# Shaping a minibinder against PSF2

Our target was the DNA replication complex GINS protein PSF2 from Umbelopsis: MALPQKIQRQFSPEEIQFIAGNEFISIIPNFTLDKMEFIQTSYGPFMPPLQAQVPLWLAVALKKNRKCSIVPPNWFTKDNLQALLQNEEDHDEFAKVPFHYMEIAHMLIEVAPDEIPDIEHIRKLLKDIRECRQRKTRDLLGKVDGTRLELHNMSRMELNEIRPLFSAAFNEMTKLQFLDNQDEVME

We began with this 65-residue minibinder: SDEEEEKKRIAKFLYIQFKKFKKSLSGFDDDDKKNILDALKEQFKLFLPDYKDLVSSVYDEVLNQ

Predicted structure:
């Protein structure tokens, strides 16, 4: 007997967590609800004005329907992004960032610009951080000997950007480097 | 056939999940329910890329009750 591997793989705990939202974000709901049931988890309770944790896709859906305010993560402030940029500029290695920070930043700017103080300054900081990390990525790719490829602290979006250049070797290296992180590049 | 059985099992799973999630949104009006359920449908399409048409079909069935 073998359960279809396709079904089993699609519904593993890791895969379910992937569809439940790559990251969680805080919202302040404007509705009361005991919980929302999703696959192998639930979200809630929703009790204004208390915060609730939801996956990004659900936060987007609720905000677009005017059912919540989104609470930006602590790292998504002018001061913290400026400190991050300074750290990026001062060191050769990648600064520590949330694995999904680019996805979260793009979502917040697109869906909840009203929740972001100094949004134009934050746009510039995010651009500067991305450009600095892209320079480091180019320097990293210049060291193509396999024993020196460091992926520590790279975000999911950044790993996806370089994946085509090193498809087979990258999958093996990312698997070894990502013991503590979710690994999209493994197939 | 095995492919037909797999499709039926996935359809049953999707139906149960859509109905369960829809029921948990009982405090929302119908337009809000649909918008949030549409977001869930898109998440299932990402999760089940080989079954996008099936996801849409089961979703439509659940919406019609």
């Amino acid at each position: 007997m073998a359960l279809p591997q396709k079904i089993q793989r699609q519904f593993s705990p890791e895969e379910i967590q992937f569809i439940a939202g790559n990251e969680f974000i805080s919202i302040i709901p404007n509705f009361t609800l005991d919980k929302m049931e999703f696959i192998q988890t639930s979200y809630g309770p929703f009790m204004p004005p208390l915060q609730a944790q939801v996956p990004l896709w659900l936060a987007v859906a609720l905000k677009k329907n005017r059912k919540c305010s989104i609470v930006p993560p602590n790292w998504f402030t002018k001061d913290n992004l400026q400190a991050l940029l300074q750290n990026e500029e001062d060191h050769d290695e990648f600064a520590k960032v949330p694995f999904h920070y680019m996805e979260i930043a793009h979502m917040l700017i697109e869906v909840a610009p009203d929740e972001i103080p100094d949004i134009e300054h934050i746009r510039k900081l995010l651009k500067d951080i991305r450009e600095c990390r892209q320079r480091k990525t180019r320097d990293l790719l210049g060291k193509v000997d396999g024993t020196r490829l460091e992926l520590h602290n790279m975000s999911r979006m950044e790993l996806n950007e370089i994946r085509p250049l090193f498809s087979a070797a990258f999958n093996e290296m990312t698997k070894l480097q990502f013991l503590d992180n979710q690994d999209e590049v493994m197939e | 056939s095995d492919e037909e059985e797999e499709k039926k099992r996935i359809a049953k799973f999707l139906y149960i999940q859509f109905k369960k999630f829809k029921k948990s949104l009982s405090g929302f009006d119908d337009d809000d329910k649909k918008n949030i359920l549409d977001a869930l449908k898109e998440q299932f399409k990402l999760f089940l890329p080989d079954y996008k048409d099936l996801v849409s079909s089961v979703y439509d069935e659940v919406l019609n009750q």

Every structure and binding effect described here was computed, and none was measured.

The site combined two kinds of surface. The binder's first helix lay mainly along a target loop containing Met36, Glu37 and Ile39, while its second helix reached target helices bearing Trp57, Leu62 and Asn65. Each variant was built from, and compared with, the best design up to that point, which we will call the baseline.

## 1. p.Gln43Asp + p.Phe47Leu

Computed binding went down sharply, and no reliable pose emerged. Binder Gln43 had rested against target Trp57, and binder Phe47 against target Glu15 and Ile19. A short, charged aspartate may be a poor neighbour for tryptophan, though the smaller leucine could also have contributed.

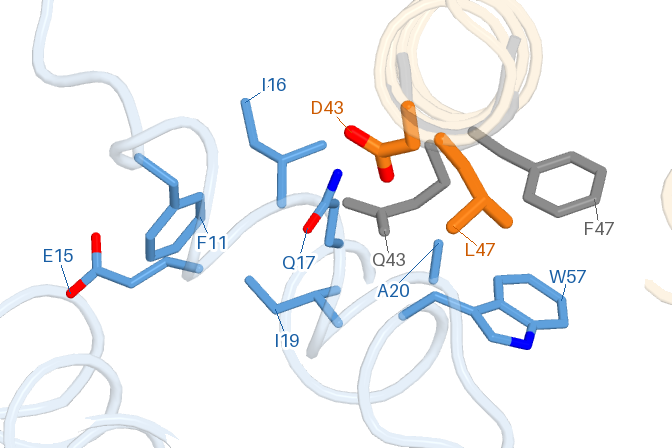
Substitutions p.Gln43Asp + p.Phe47Leu with target Glu15, Ile19 and Trp57; in close-ups, old side chains are gray, new ones orange and target residues blue. Only one of the repeated predictions is pictured each time, with dashes for its possible hydrogen bonds; the description keeps to bonds found in a majority of the models.

## 2. p.Gln17Arg + p.Leu25Val + p.Asn35Ile + p.Tyr51Phe

Predicted affinity was much lower. The binder shifted, and its residue 17 traded target Ile39 for Phe38. Binder Val25 only grazed target Met36, while binder Ile35 still met target Asn65 but could not keep asparagine's hydrogen bond. Binder position 51 had no stable contact either way. Fresh packing elsewhere apparently failed to offset the losses, which included binder Phe21's contact with target Met36.

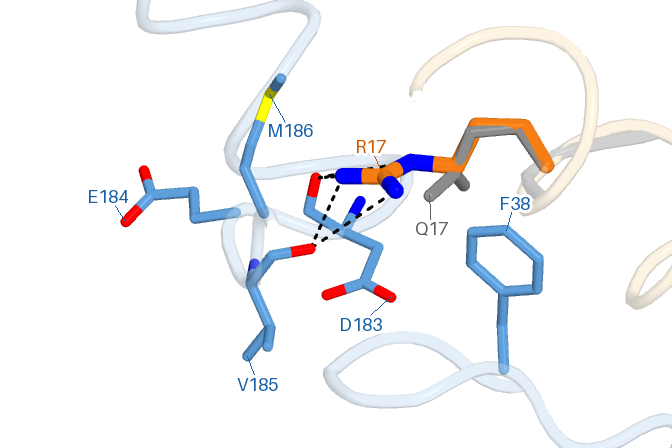
Substitution p.Gln17Arg with target Phe38, the old binder superimposed on the new pose.

## 3. p.Ser24Asp + p.Tyr51Gln

This pair was predicted to impair binding severely. Binder Ser24 had hydrogen-bonded to the backbone of target Glu37. In a shifted pose, aspartate kept only the packing against target Met36. Since binder position 51 again lacked a lasting contact, the likelier cause was replacing a hydroxyl with a negative charge near a glutamate.

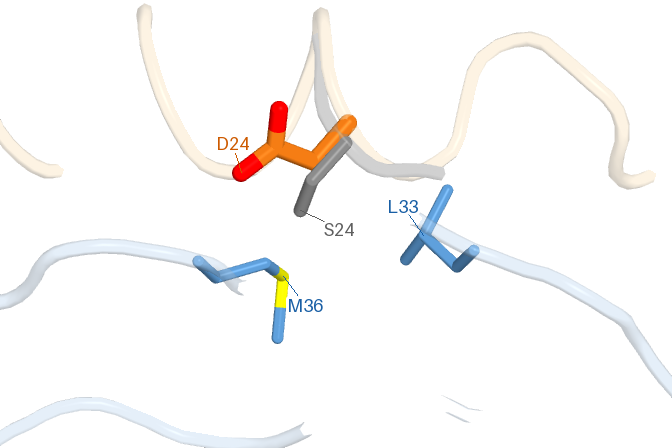
Substitution p.Ser24Asp with target Leu33 and Met36, the old binder overlaid on the new pose.

## 4. p.Leu25Met + p.Phe28Lys

The modelled interaction got far weaker, with no dependable placement of the binder. Binder Leu25 had touched target Met36, and Phe28, in the binder's loop, had covered target Phe31 and Met36. Methionine preserved hydrophobic character, so a charged lysine on this greasy patch was the stronger suspect.

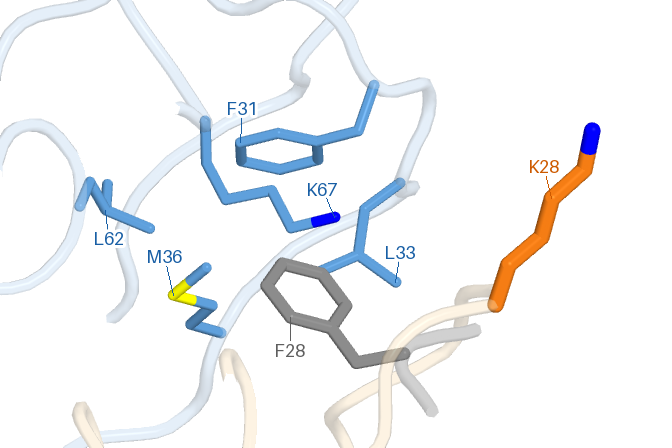
Substitution p.Phe28Lys with target Phe31, Met36 and Lys67, the variant placed on the earlier pose.

## 5. p.Phe21Asp + p.Ile36Val

Here computed binding fell steeply, leaving the pose uncertain. Binder Phe21 had spanned target Met36 and Trp57, and binder Ile36 had leaned on target Leu62. Both substitutions removed nonpolar bulk, and burying aspartate where a ring had been was probably especially costly.

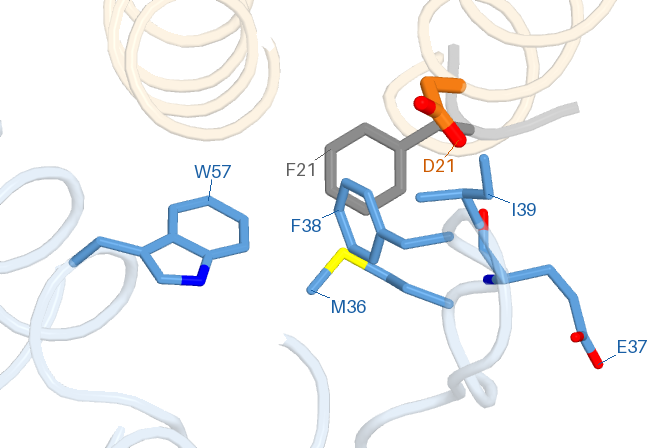
Substitution p.Phe21Asp with target Met36, Phe38 and Trp57.

## 6. p.Ala39Ile + p.Phe44Tyr

Predicted affinity dropped a long way, and the binder found no convincing position. Its Ala39 had sat against target Trp57, where a branched isoleucine may not fit. Binder Phe44 had merely brushed target Ile19, although its added hydroxyl could not be ruled out as a cause.

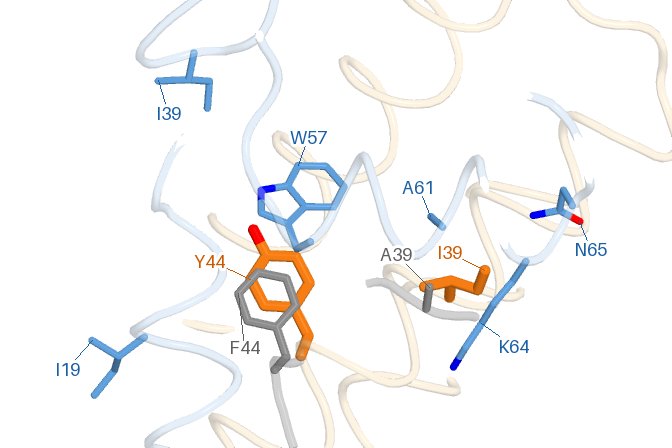
Substitutions p.Ala39Ile + p.Phe44Tyr with target Ile19, Trp57 and Ala61.

## 7. p.Arg9Tyr + p.Ile10Thr + p.Gln17Leu + p.Asn35Asp

These substitutions made the modelled interaction much weaker and the pose unreliable. Binder Arg9 and Ile10 had no persistent target contacts, though changing them might have disturbed the fold. Binder Gln17 had met target Ile39, and binder Asn35 had hydrogen-bonded to target Asn65. Both lost their amides, but we could not apportion the blame.

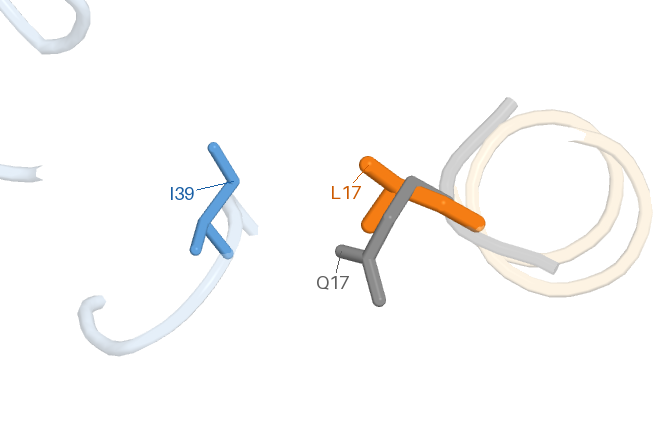
Substitution p.Gln17Leu with target Ile39, the variant overlaid on the earlier pose.

## 8. p.Phe28Lys + p.Asn35Gln

Computed binding went far down, without a trustworthy pose. Glutamine kept the amide that had engaged target Asn65, on a longer stalk. Lysine again replaced the ring beside target Phe31 and Met36. Seeing it fare badly with a different companion strengthened the suspicion against it, without isolating it.

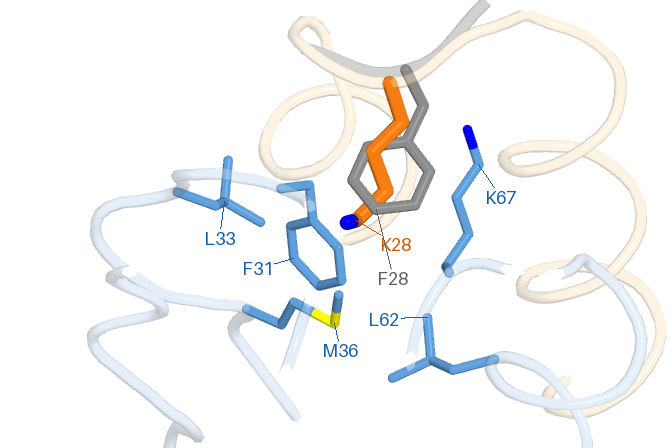
Substitution p.Phe28Lys with target Phe31, Leu33 and Met36, the variant superimposed on the earlier pose.

## 9. p.Gln43Arg + p.Phe47Tyr

Predicted affinity was higher, and this variant became the baseline. Where glutamine had touched only target Trp57, binder Arg43 also packed against target Phe18 and Gly21, and hydrogen-bonded to Asn22 and the Phe18 backbone. Arginine suits such a spot, since its long stem can lie along rings while its tip donates hydrogen bonds.

The pose moved too: binder Tyr47 and Leu46 settled against target Phe18, and binder Phe13 left target Phe11. Arginine's network offered an attractive explanation, but tyrosine may have shared the credit.

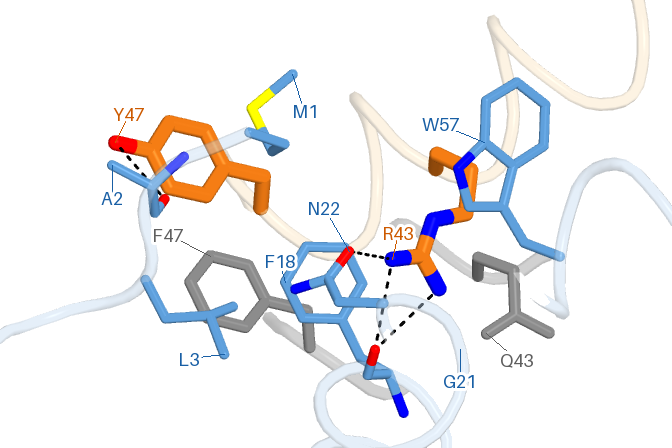
Substitutions p.Gln43Arg + p.Phe47Tyr with target Phe18, Gly21, Asn22 and Trp57.

## 10. p.Gln17Asn

On its own, this substitution was predicted to improve binding, and it joined the baseline. In the baseline it was built on, binder Gln17 had touched target Phe38 and Ile39 and hydrogen-bonded to the Ile39 backbone. Asparagine let go of Phe38 but kept both interactions with Ile39.

Nearby, binder Phe21 gained a backbone-to-backbone hydrogen bond with target Glu37, while binder Ser24 stopped packing against that residue. Perhaps the shorter amide let the helix sit closer to the target loop.

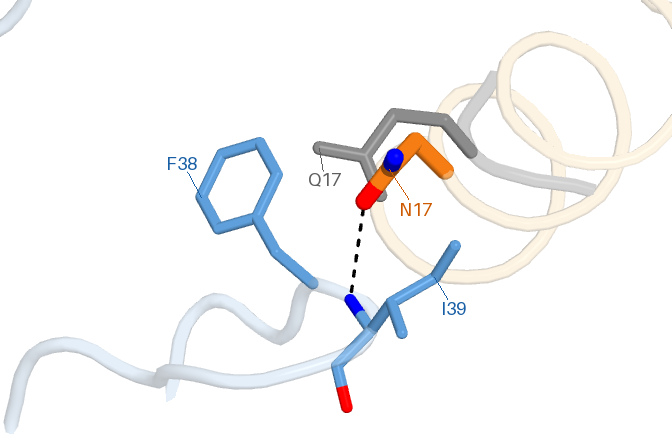
Substitution p.Gln17Asn with target Phe38 and Ile39.

## 11. p.Phe13Met + p.Asn17Val + p.Phe28Ile + p.Ala39Leu

The modelled interaction weakened greatly, and no credible pose remained. Binder Phe13 and Asn17 had both contacted target Ile39, and valine's side chain could not supply asparagine's hydrogen bond. The binder also lost the Phe28 ring beside target Phe31 and Lys67, and gained bulk at position 39, facing target Trp57. Any of these could have mattered.

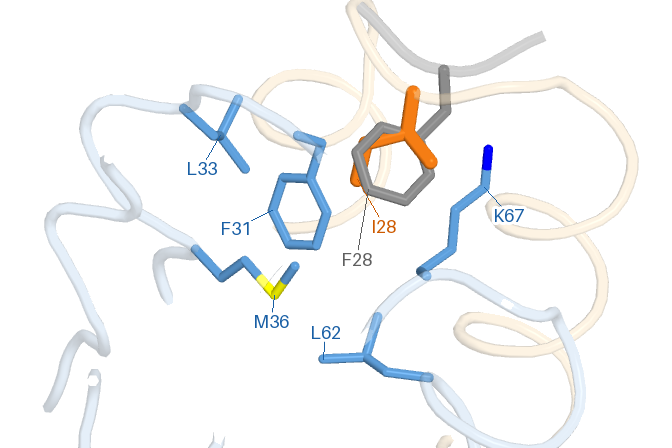
Substitution p.Phe28Ile with target Phe31 and Lys67, the variant placed on the earlier pose.

## 12. p.Ser24Ala + p.Asp32Glu + p.Asn35Gly + p.Ala39Ser

Predicted affinity came out far lower. Binder Glu32 preserved the salt bridge to target Lys67, and binder Ser39 still touched target Trp57. However, binder Ala24 lost the hydrogen bond to target Glu37's backbone, and binder Gly35 lost the one to target Asn65. Binder Ile16 and Asn17 also disengaged from target Ile39. New contacts, including a hydrogen bond from binder Lys20 to target Glu37's backbone, seemingly did not compensate.

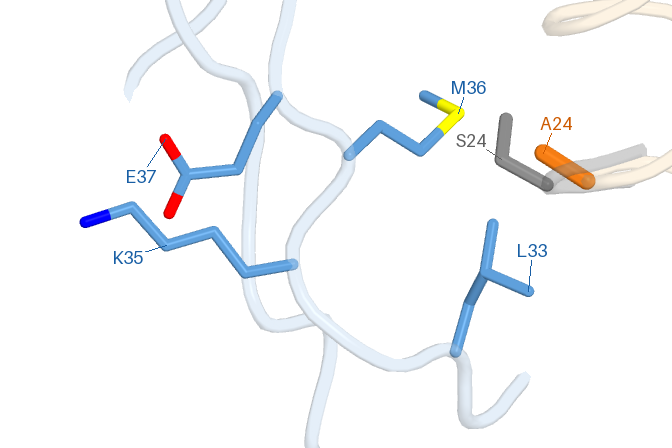
Substitution p.Ser24Ala with target Met36 and Glu37.

## 13. p.Arg43Ile + p.Tyr47Val

Computed binding went down drastically, and the pose was left unresolved. Isoleucine could not reproduce binder Arg43's hydrogen bonds to target Phe18 and Asn22, while valine offered less surface than binder Tyr47 had presented to target Phe18. Both newcomers were also beta-branched, which helices tend to disfavor.

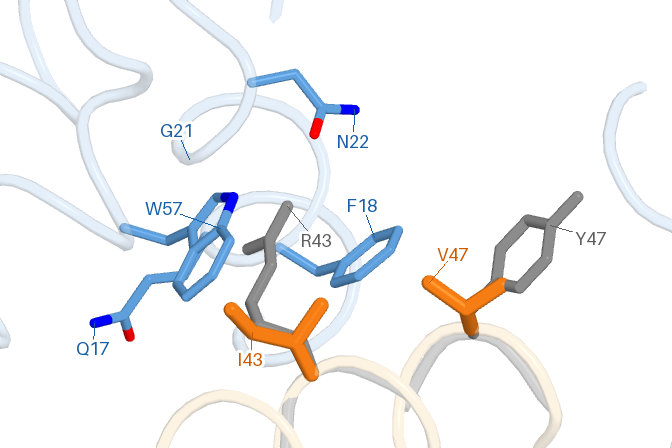
Substitutions p.Arg43Ile + p.Tyr47Val with target Phe18, Asn22 and Trp57, the variant overlaid on the earlier pose.

## 14. p.Phe13Tyr + p.Lys20Leu + p.Tyr47Asn + p.Asp60Glu

The modelled interaction got stronger, and all four substitutions entered the baseline. Binder Leu20 gave up lysine's salt bridge to target Glu37 but packed along target Glu37, Phe38 and Ile39, so nonpolar coverage may have been worth more than the charge pair.

Binder Tyr13 stayed on target Ile39, and binder Asn47 stayed on target Phe18, showing that a ring was dispensable there. Position 60, in the binder's third helix, remained without a stable contact. No single substitution could claim the gain.

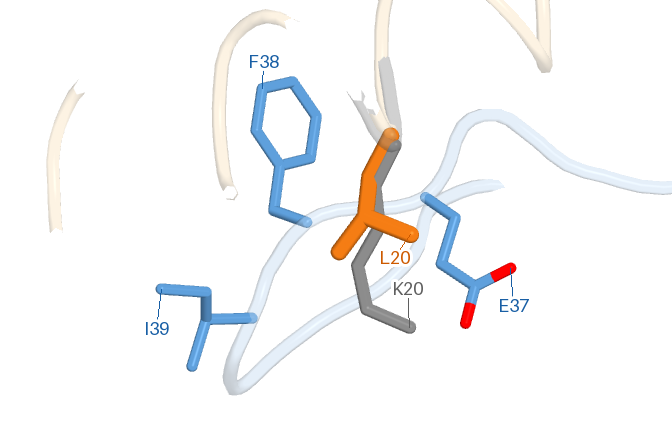
Substitution p.Lys20Leu with target Glu37, Phe38 and Ile39.

## 15. p.Glu42Gln

Predicted affinity was essentially unchanged, and the baseline stood. Neither side chain at this position in the binder's second helix held a steady target contact, which may explain why removing the charge mattered so little.

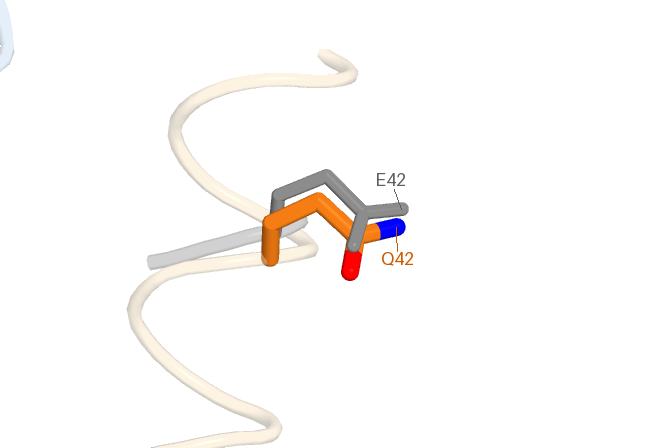
Substitution p.Glu42Gln, with no target residue near enough to draw.

## What the predictions favored

The best design overall was variant 14: SDEEEEKKRIAKYLYINFKLFKKSLSGFDDDDKKNILDALKERFKLNLPDYKDLVSSVYEEVLNQ

It carried p.Phe13Tyr + p.Gln17Asn + p.Lys20Leu + p.Gln43Arg + p.Phe47Asn + p.Asp60Glu. Its interface was confidently modelled, and its predicted affinity was far higher than the starting design's.

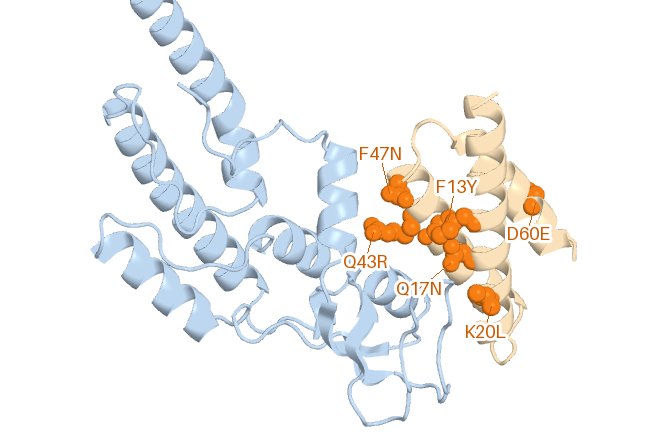
The final complex, with the target pale blue, the binder pale orange and side chains differing from the start as orange spheres.

Along the target loop from Phe31 to Ile39, the predictions favored hydrophobic packing from binder Tyr13, Ile16, Leu20, Phe21, Leu25 and Phe28. Small polar residues, binder Asn17 and Ser24, secured the loop's backbone. Only the preference for asparagine over glutamine at 17 was isolated, so the other preferences remained inferences.

Around target Trp57 and Leu62, they favored a small binder Ala39 among the nonpolar Ile36 and Leu40. Binder Arg43 reached target Phe18 and Asn22, with binder Leu46 and Asn47 alongside. At the other end of that helix, binder Asp32 paired with target Lys67, and binder Asn35 with target Asn65.

The changes to avoid, judging by these predictions, were aspartate at binder positions 21, 24 or 43, lysine at 28, bulk at 39, and loss of the hydrogen-bonding side chains at 17, 24, 35 and 43.